# Shaping a minibinder interface for a bacterial gamma-glutamylcyclotransferase

The starting design is an 88-residue minibinder that lays its first helix across strands and loops of a bacterial gamma-glutamylcyclotransferase. Structures and effects alike are computed rather than measured, with each effect reflecting how a model rates the interface.

Target sequence: MLYFAYGSNLWNQQMESRCPQYKKIGTGRIDGWRWIITSRGYASIVESEADYLLGTVFELSESDLLNLDRFEGVTRGSYYKEILQVNIEGKILDCMVYIDPVVEEGKPREEYINRINRGIVDAGLADDYVQRYLRPFVPAEALNKGFD

Starting binder: VDLSHLSRKDRHLFHRKRFLINERTAMRRMRQRLLFGPDAGLSPADEAEVAAEEAEFERIAQYIEEKSGSKLTPEEEEALIRALLASQ

Predicted structure:
């Protein structure tokens, strides 16, 4: 199963813990969607014609997918699954994504800020993408924690 | 429930309605535990409200699954499903 990660699962340490059999396929792009933090304080995506997503495509084993569904709370409805077309180096592949049923925007939970910033580094997300789409929601960790 | 014949927007609304019902039920349980202790269950009034919400969601899910053979056009059917899913 191909999985497109755009949130804290971009952080290698977290992804290795949740999906120990994962294979990193490469950087993917999805057009027509926009990254947000929802009012629940975690990342999701919403349809937005002029916007795009960057993230990492993983290949998951069946056991990895079951573990990941548990962490994302699929059975209790915390996130639900969709299939989106992802561009990986010019190839279009169908990948599963997790989507929050909540679309109202909010601020990230304090503990989540660090996980997103680690994921930005581990995924090597382009700076213009990070500045345009992620920084409006998630400050750089060092700036907030370095003032005292 | 098989949602494959719905638009992505309507699948989203289905999952949102499921989530909101679950959230309301969890809040009712939390309030009872805060008022009456960790072993408190739902009040009879709250049990009735939870049951009503679950029954309505089940009726909507069954309608979606059966793909009504009504006289509605596909566009009219989609609009009806969207209206049912948007109701709180």
């Amino acid at each position: 199963m191909l999985y497109f990660a755009y949130g804290s699962n971009l952080w290698n340490q977290q992804m290795e813990s949740r999906c120990p059999q994962y294979k990193k396929i490469g950087t993917g792009r999805i057009d027509g969607w926009r990254w947000i933090i929802t009012s629940r304080g975690y990342a999701s995506i919403v349809e937005s014609e002029a916007d795009y997503l960057l993230g990492t495509v993983f290949e998951l084993s069946e056991s990895d997918l079951l573990n990941l569904d548990r962490f994302e709370g699929v059975t209790r409805g915390s996130y639900y699954k969709e299939i989106l077309q992802v561009n990986i180096e010019g190839k279009i592949l169908d990948c599963m994504v997790y989507i929050d049923p909540v679309v109202e925007e909010g601020k990230p939970r304090e503990e989540y800020i660090n996980r997103i910033n680690r994921g930005i580094v581990d995924a090597g997300l382009a700076d213009d993408y990070v500045q345009r789409y992620l920084r409006p929601f998630v400050p750089a960790e060092a700036l907030n924690k370095g003032f005292d | 429930v098989d949602l494959s014949h719905l638009s992505r927007k309507d699948r989203h609304l289905f999952h949102r309605k499921r989530f909101l019902i679950n959230e309301r039920t969890a809040m009712r349980r939390m309030r009872q535990r805060l008022l009456f202790g960790p072993d408190a269950g739902l009040s009879p009034a709250d049990e009735a409200e939870v049951a009503a919400e679950e029954a309505e969601f089940e009726r909507i899910a069954q309608y979606i699954e059966e793909k009504s053979g009504s006289k509605l056009t596909p566009e009219e059917e989609e609009a009806l499903i969207r209206a049912l899913l948007a109701s709180q």

At one end of the interface, binder Arg8 rests on target Trp33 and forms a salt bridge with Glu47, while binder Arg11 pairs with target Glu82. In the middle, binder His12 and His15 meet target Tyr80, and binder Arg16 reaches target Pro101 and Glu104. Farther along, binder Phe19 sits among the target's loops, and binder Asn22 hydrogen-bonds to the backbone of target Arg76.

## The target's loops and Tyr80

The first mutant has arginine in place of binder Phe19, whose ring lies against target Arg40, Pro101 and Val102. The swap is predicted to destabilize the complex severely. No reliable pose emerges, but a flexible, positive side chain probably replaces the ring poorly beside the target's own arginine.

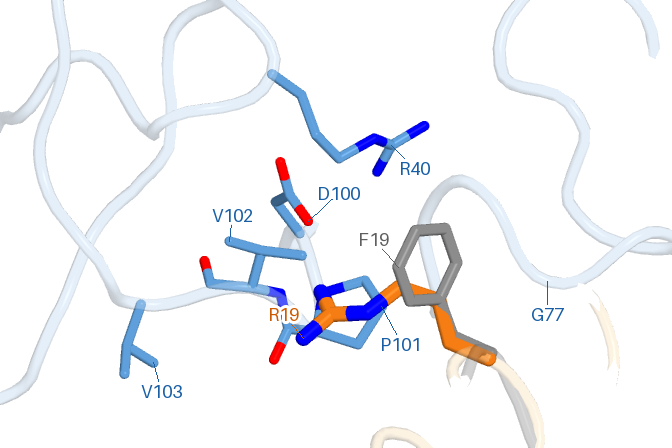
Arginine (orange) in place of binder Phe19 (gray), overlaid on the earlier pose, with target Arg40, Pro101 and Val102 in blue. In every panel, a dashed line is a polar contact in that particular model; the discussion ignores those that don't recur across predictions.

Next comes asparagine in place of binder His12, which touches target Tyr80 and Pro101 and hydrogen-bonds to the tyrosine and the proline's backbone. The predicted effect is positive, and this mutant becomes the running best. Asn12 keeps the hydrogen bond to Tyr80. Binder Arg8 now leans on target Glu47 and shifts its salt bridge to Glu82, while binder Phe19 gains target Ser78. The smaller side chain may let the helix settle more comfortably.

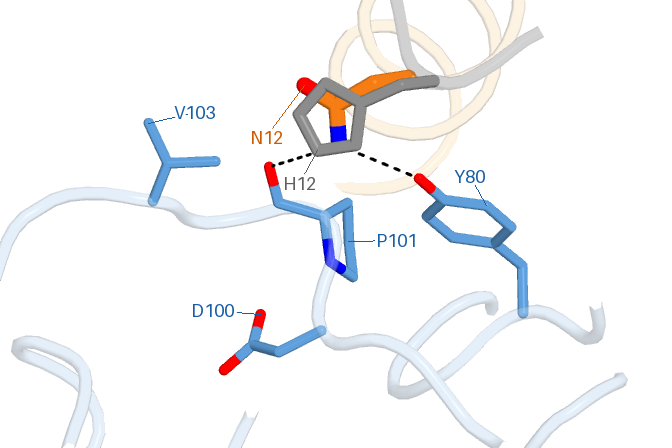
Asparagine in place of binder His12, beside target Tyr80 and Pro101.

## The strand surface and the Pro101 loop

The running best then receives phenylalanine in place of Arg8, which contacts target Trp33, Glu47 and Glu82. This is predicted to improve binding and is carried forward with Asn12. The salt bridge is gone, but the ring touches all three residues plus target Tyr80 and Ile99. Despite its two glutamates, this patch seems to reward broad nonpolar contact over charge pairing.

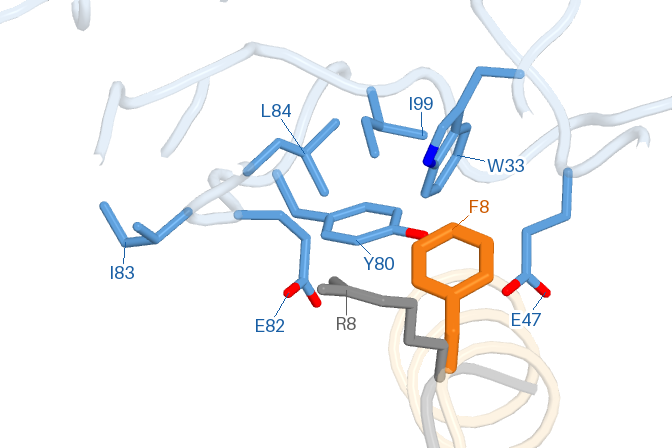
Phenylalanine in place of binder Arg8, among target Trp33, Glu47, Tyr80, Glu82 and Ile99.

A double mutant puts leucine in place of binder Phe8, which covers that patch, and threonine in place of binder Asn12, which now both touches and hydrogen-bonds to target Tyr80. It ranks far worse than the running best, and its placement is uncertain. Leucine lacks a flat aromatic face and threonine has a shorter polar reach, so either could be responsible.

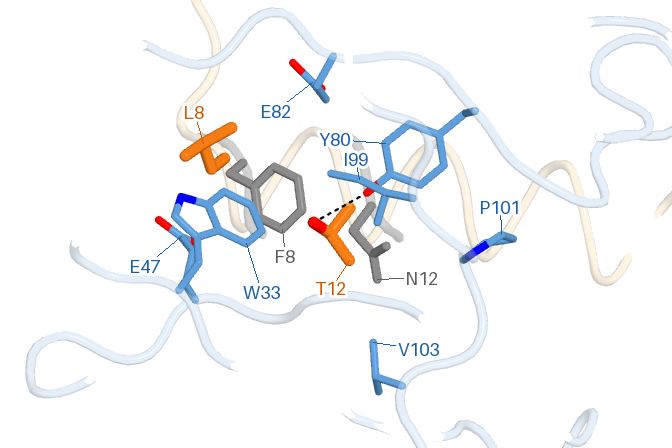
Leucine and threonine in place of binder Phe8 and Asn12, near target Trp33, Tyr80 and Ile99.

Another mutant has methionine in place of binder Arg16, which lies on target Pro101 and forms a salt bridge with Glu104. The predicted effect is about neutral, and the swap is not kept. Methionine contacts target Pro101 and Val102, and binder Asn12 also reaches that proline. The added packing may roughly repay the lost salt bridge.

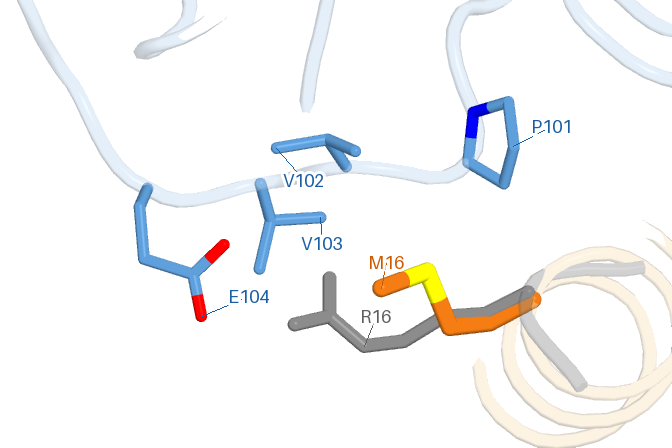
Methionine in place of binder Arg16, alongside target Pro101, Val102 and Glu104.

Methionine in place of binder Arg16 returns, now with asparagine in place of Phe8, altering the contacts with both the target's Pro101 loop and its Trp33 patch. The pair is expected to hurt greatly. Met16 packs as before, but Asn8 reaches only target Glu47, with which it forms a hydrogen bond. Binder Asn12 and Phe19 lose their packing against target Tyr80 and Gly77, respectively. Since methionine alone is neutral, the missing ring is the likely cause.

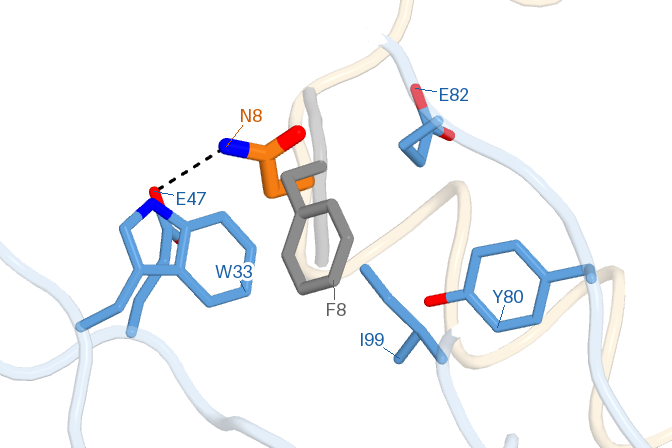
Asparagine in place of binder Phe8, with target Trp33, Glu47 and Ile99.

## The two ends of the interface

Histidine in place of binder Arg11 comes together with tryptophan in place of Asn22. The old residues supply the salt bridge to target Glu82 and the hydrogen bond to the backbone of target Arg76. The predicted effect is strongly negative. With no dependable pose and two polar contacts at stake, this mutant alone cannot show which matters.

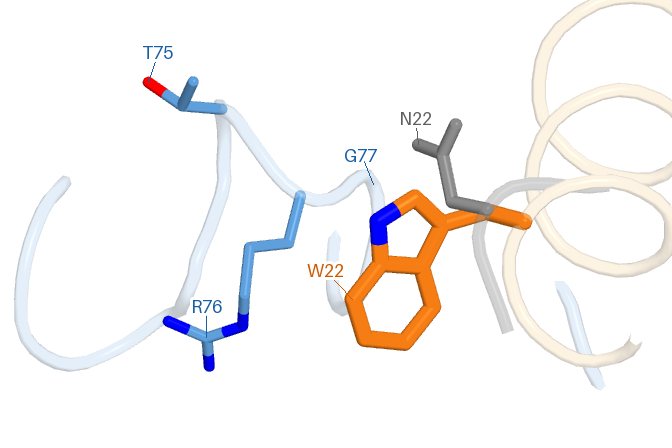
Tryptophan in place of binder Asn22, overlaid on the earlier pose near target Thr75, Arg76 and Gly77.

The next mutant has asparagine in place of both binder Phe8, on the target's Trp33 patch, and binder Lys9, which has no lasting target contact. It is predicted to impair binding sharply, and the model cannot place it with confidence. The earlier Asn8 mutant points to the lost ring, though the swap at position 9 may contribute.

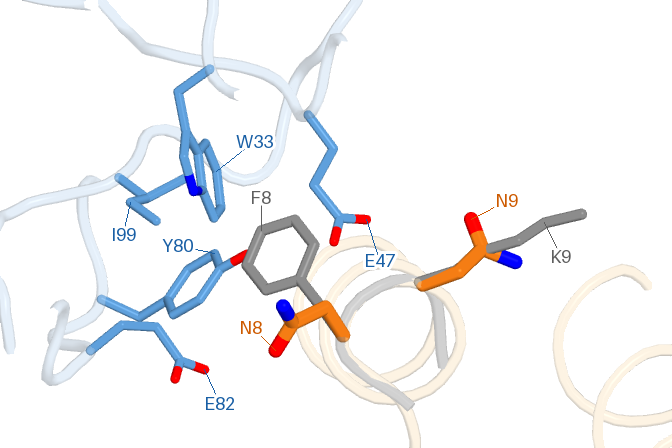
Asparagines in place of binder Phe8 and Lys9, set on the earlier pose by target Trp33, Glu47 and Tyr80.

Aspartate goes in place of binder Phe19, which in the running best touches target Arg40, Gly77, Ser78, Pro101 and Val102. This mutant ranks far worse and has no clear pose. An acid might in principle pair with target Arg40, but that apparently cannot make up for a ring spanning several loops.

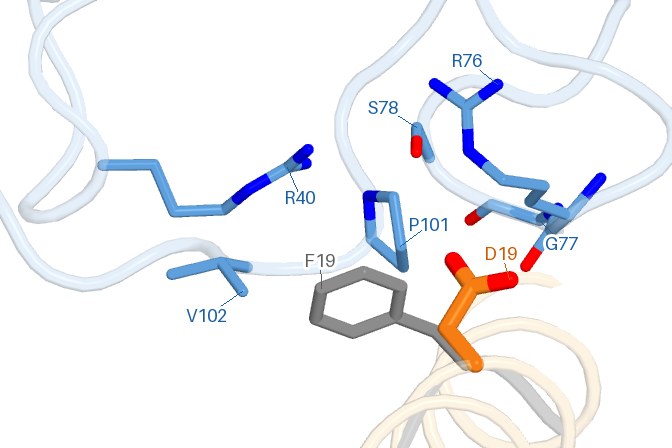
Aspartate in place of binder Phe19, overlaid on the earlier pose among target Arg40, Ser78 and Pro101.

Tryptophan in place of binder Asn22 now appears alone, replacing the amide that bonds to the backbone of target Arg76. It is predicted to destabilize the complex greatly. The pose is unresolved, but the bulky indole may crowd the loop and miss the hydrogen bond. This swap suffices to explain the earlier double mutant, leaving the effect of histidine at binder position 11 unknown.

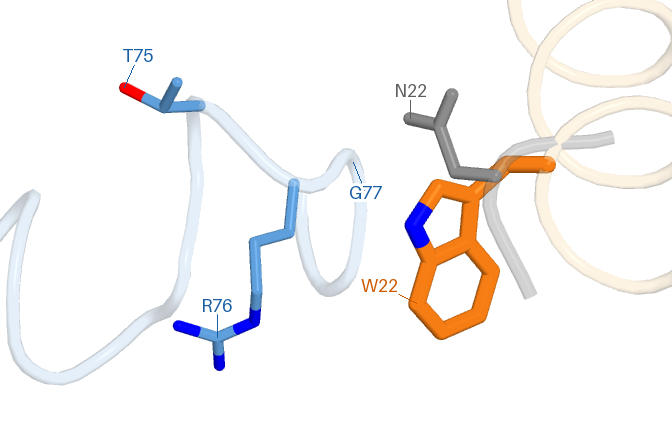
Tryptophan in place of binder Asn22, set on the earlier pose beside target Thr75, Arg76 and Gly77.

## The middle of the contact helix

Binder His15 rests against target Tyr80. With asparagine in place of this histidine, the predicted effect is heavily negative. No trustworthy pose results, though the amide plausibly offers the tyrosine too little surface. The same swap is favorable at binder position 12, so two histidines touching one target residue can have different roles.

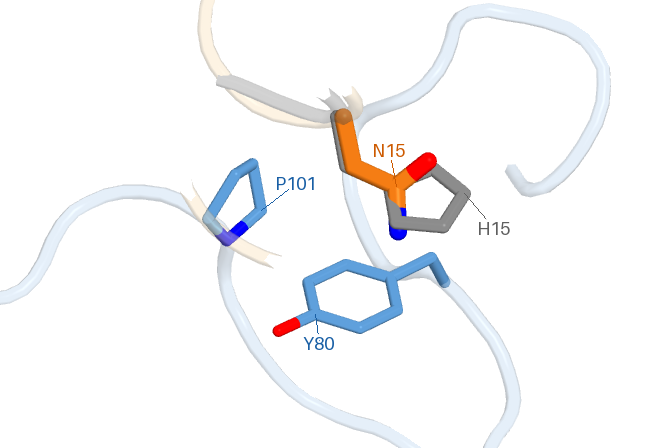
Asparagine in place of binder His15, overlaid on the earlier pose with target Tyr80 and Pro101.

Aspartate in place of binder His15 changes the same contact with target Tyr80. It is expected to hurt badly, and its contacts cannot be read reliably. Since neutral asparagine also fares poorly, the loss of histidine's shape and reach is a likelier explanation than charge alone.

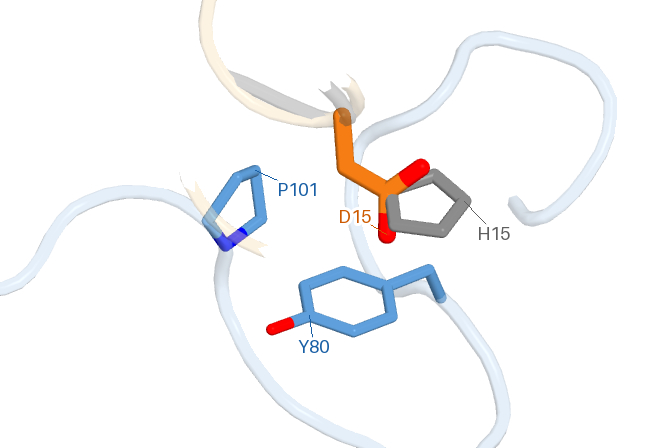
Aspartate in place of binder His15, set on the earlier pose next to target Tyr80 and Pro101.

Two binder residues touching target Tyr80 then change together, with glutamate in place of Asn12 and phenylalanine in place of His15. The mutant ranks far below the running best and yields no convincing pose. Glutamate may disrupt the hydrogen bond, or phenylalanine may lack a polarity that histidine supplies, but the effects cannot be separated.

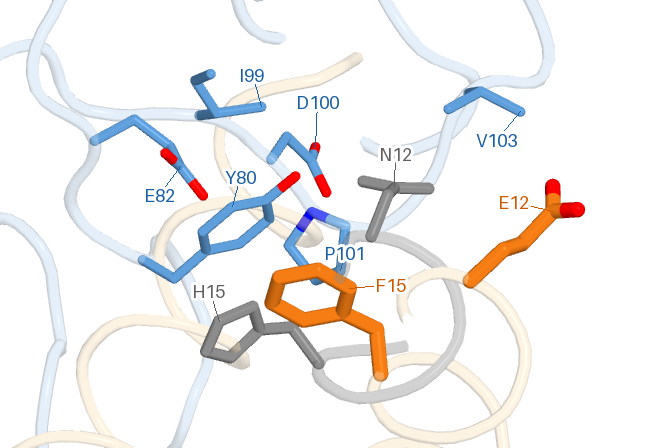
Glutamate and phenylalanine in place of binder Asn12 and His15, overlaid on the earlier pose near target Tyr80 and Pro101.

Asparagine in place of binder Phe19 puts a neutral amide where the ring meets the target loops bearing Arg40, Ser78 and Pro101. Binding is predicted to be greatly impaired, and the binder's position is uncertain. Positive, negative and neutral polar replacements all fare alike, suggesting that the site needs a large nonpolar surface.

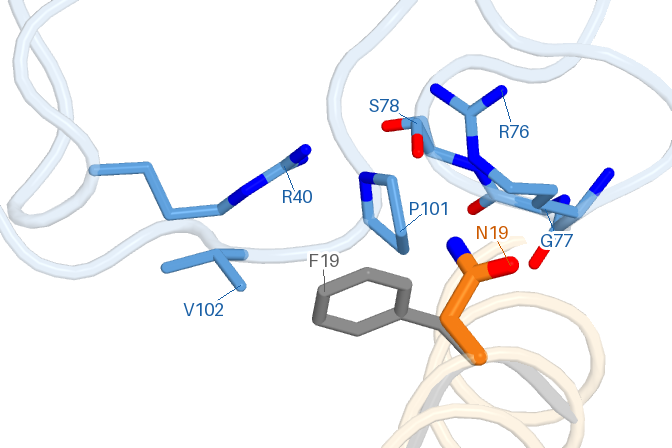
Asparagine in place of binder Phe19, set on the earlier pose amid target Arg40, Ser78 and Val102.

## The interface rim and its surroundings

Leucine in place of binder Arg16 is combined with glutamate in place of Met27. The arginine contacts target Pro101 and Glu104, while the methionine has no consistent partner on the target. The pair is predicted to stabilize the complex, and both swaps join the running best. Leu16 lies against target Pro101 and Val102, binder Asn12 gains contact with that proline, and Glu27 makes no steady contact. Leucine may fit the loop with less flexibility to lose than methionine. However, the neutral Met16 mutant touches the same residues, so contacts alone do not explain the gain, and neither swap can take sole credit.

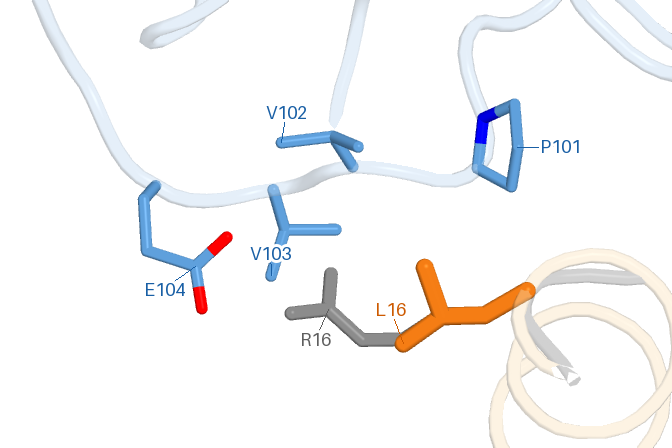
Leucine in place of binder Arg16, beside target Pro101, Val102 and Glu104.

On the binder's second helix, alanine goes in place of Glu58, which makes no regular contact with the target. The ranking is essentially unchanged, and the running best keeps its glutamate. Alanine finds no partner either, which probably explains the indifference.

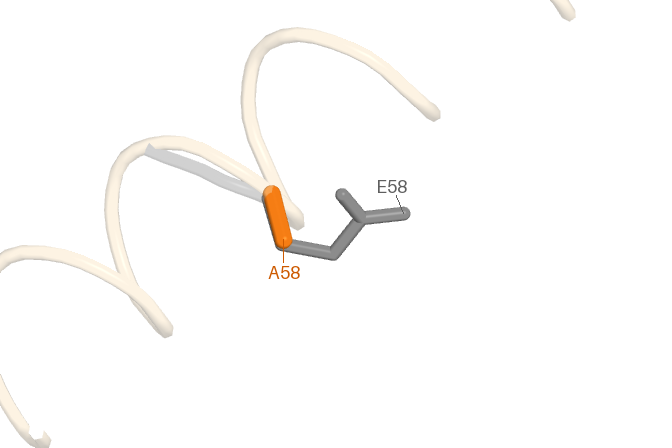
Alanine in place of binder Glu58, with no target residue near enough to draw.

## The Trp33 patch and the Arg76 loop

Proline in place of binder Phe8 replaces the ring that touches target Trp33, Glu47, Tyr80, Glu82 and Ile99. The swap is expected to hurt. Proline retains only the Glu47 contact, so lost coverage is again the likely reason. The penalty is milder than in the Leu8 and Asn8 mutants, but those carry second swaps and come from an earlier running best.

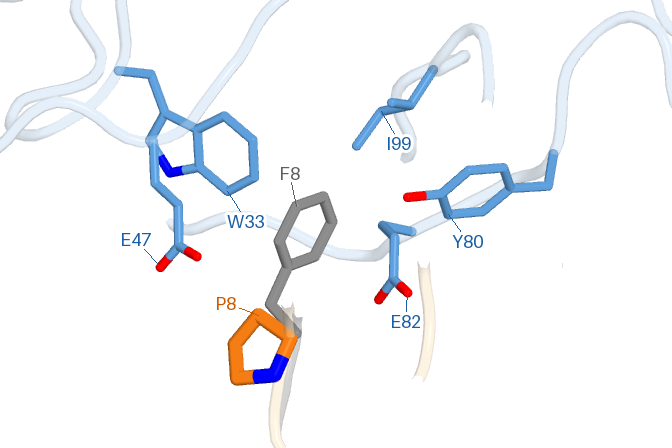
Proline in place of binder Phe8, facing target Trp33, Glu47 and Ile99.

Aspartate in place of binder Phe19 is paired with serine in place of Asn22, changing both the ring among the target's loops and the amide bonded to target Arg76. This mutant ranks far worse, with no credible pose. Asp19 alone is already very damaging in an earlier design, so little can be inferred about serine.

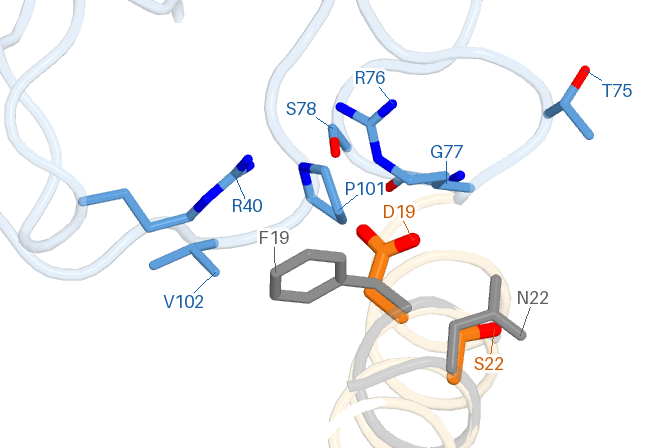
Aspartate and serine in place of binder Phe19 and Asn22, overlaid on the earlier pose near target Arg40, Arg76 and Pro101.

## The whole interface

The overall best design has phenylalanine in place of Arg8, asparagine in place of His12, leucine in place of Arg16 and glutamate in place of Met27. It ranks far better than the start, and its interface is predicted with confidence.

Final binder: VDLSHLSFKDRNLFHLKRFLINERTAERRMRQRLLFGPDAGLSPADEAEVAAEEAEFERIAQYIEEKSGSKLTPEEEEALIRALLASQ

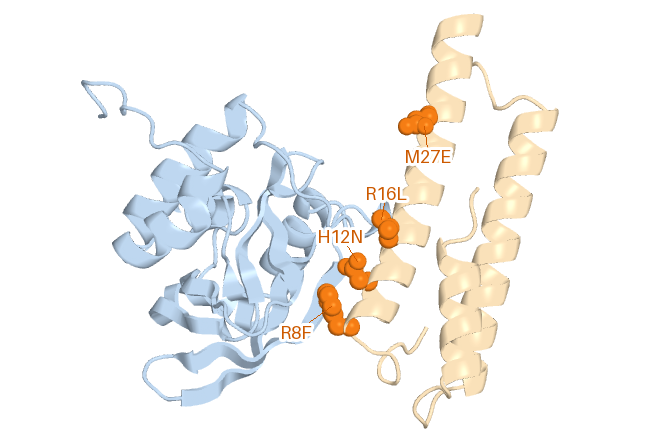
The final complex, with the target pale blue, the binder pale orange and the side chains that differ from the start as orange spheres.

For this target, the predictions favor a helix with two aromatic anchors: binder Phe8 on the strand surface around target Trp33 and Ile99, and binder Phe19 among the loops around target Arg40 and Pro101. Between them, they favor asparagine at binder position 12, hydrogen-bonded to target Tyr80, and histidine at 15, resting on the same tyrosine. Binder position 16 accepts a nonpolar side chain against target Pro101 and Val102, and leucine there ranks best when accompanied by binder Glu27, the only way it is tested. The best design also retains binder Asn22, bonded to the backbone of target Arg76, and binder Arg11, paired with target Glu82, although that arginine is never changed alone.

The predictions argue against giving up either anchor for a small or polar residue, putting asparagine or aspartate at binder position 15, or placing bulky tryptophan at 22. At both anchors, they prefer a ring that covers the surface to a charge that complements a nearby target residue.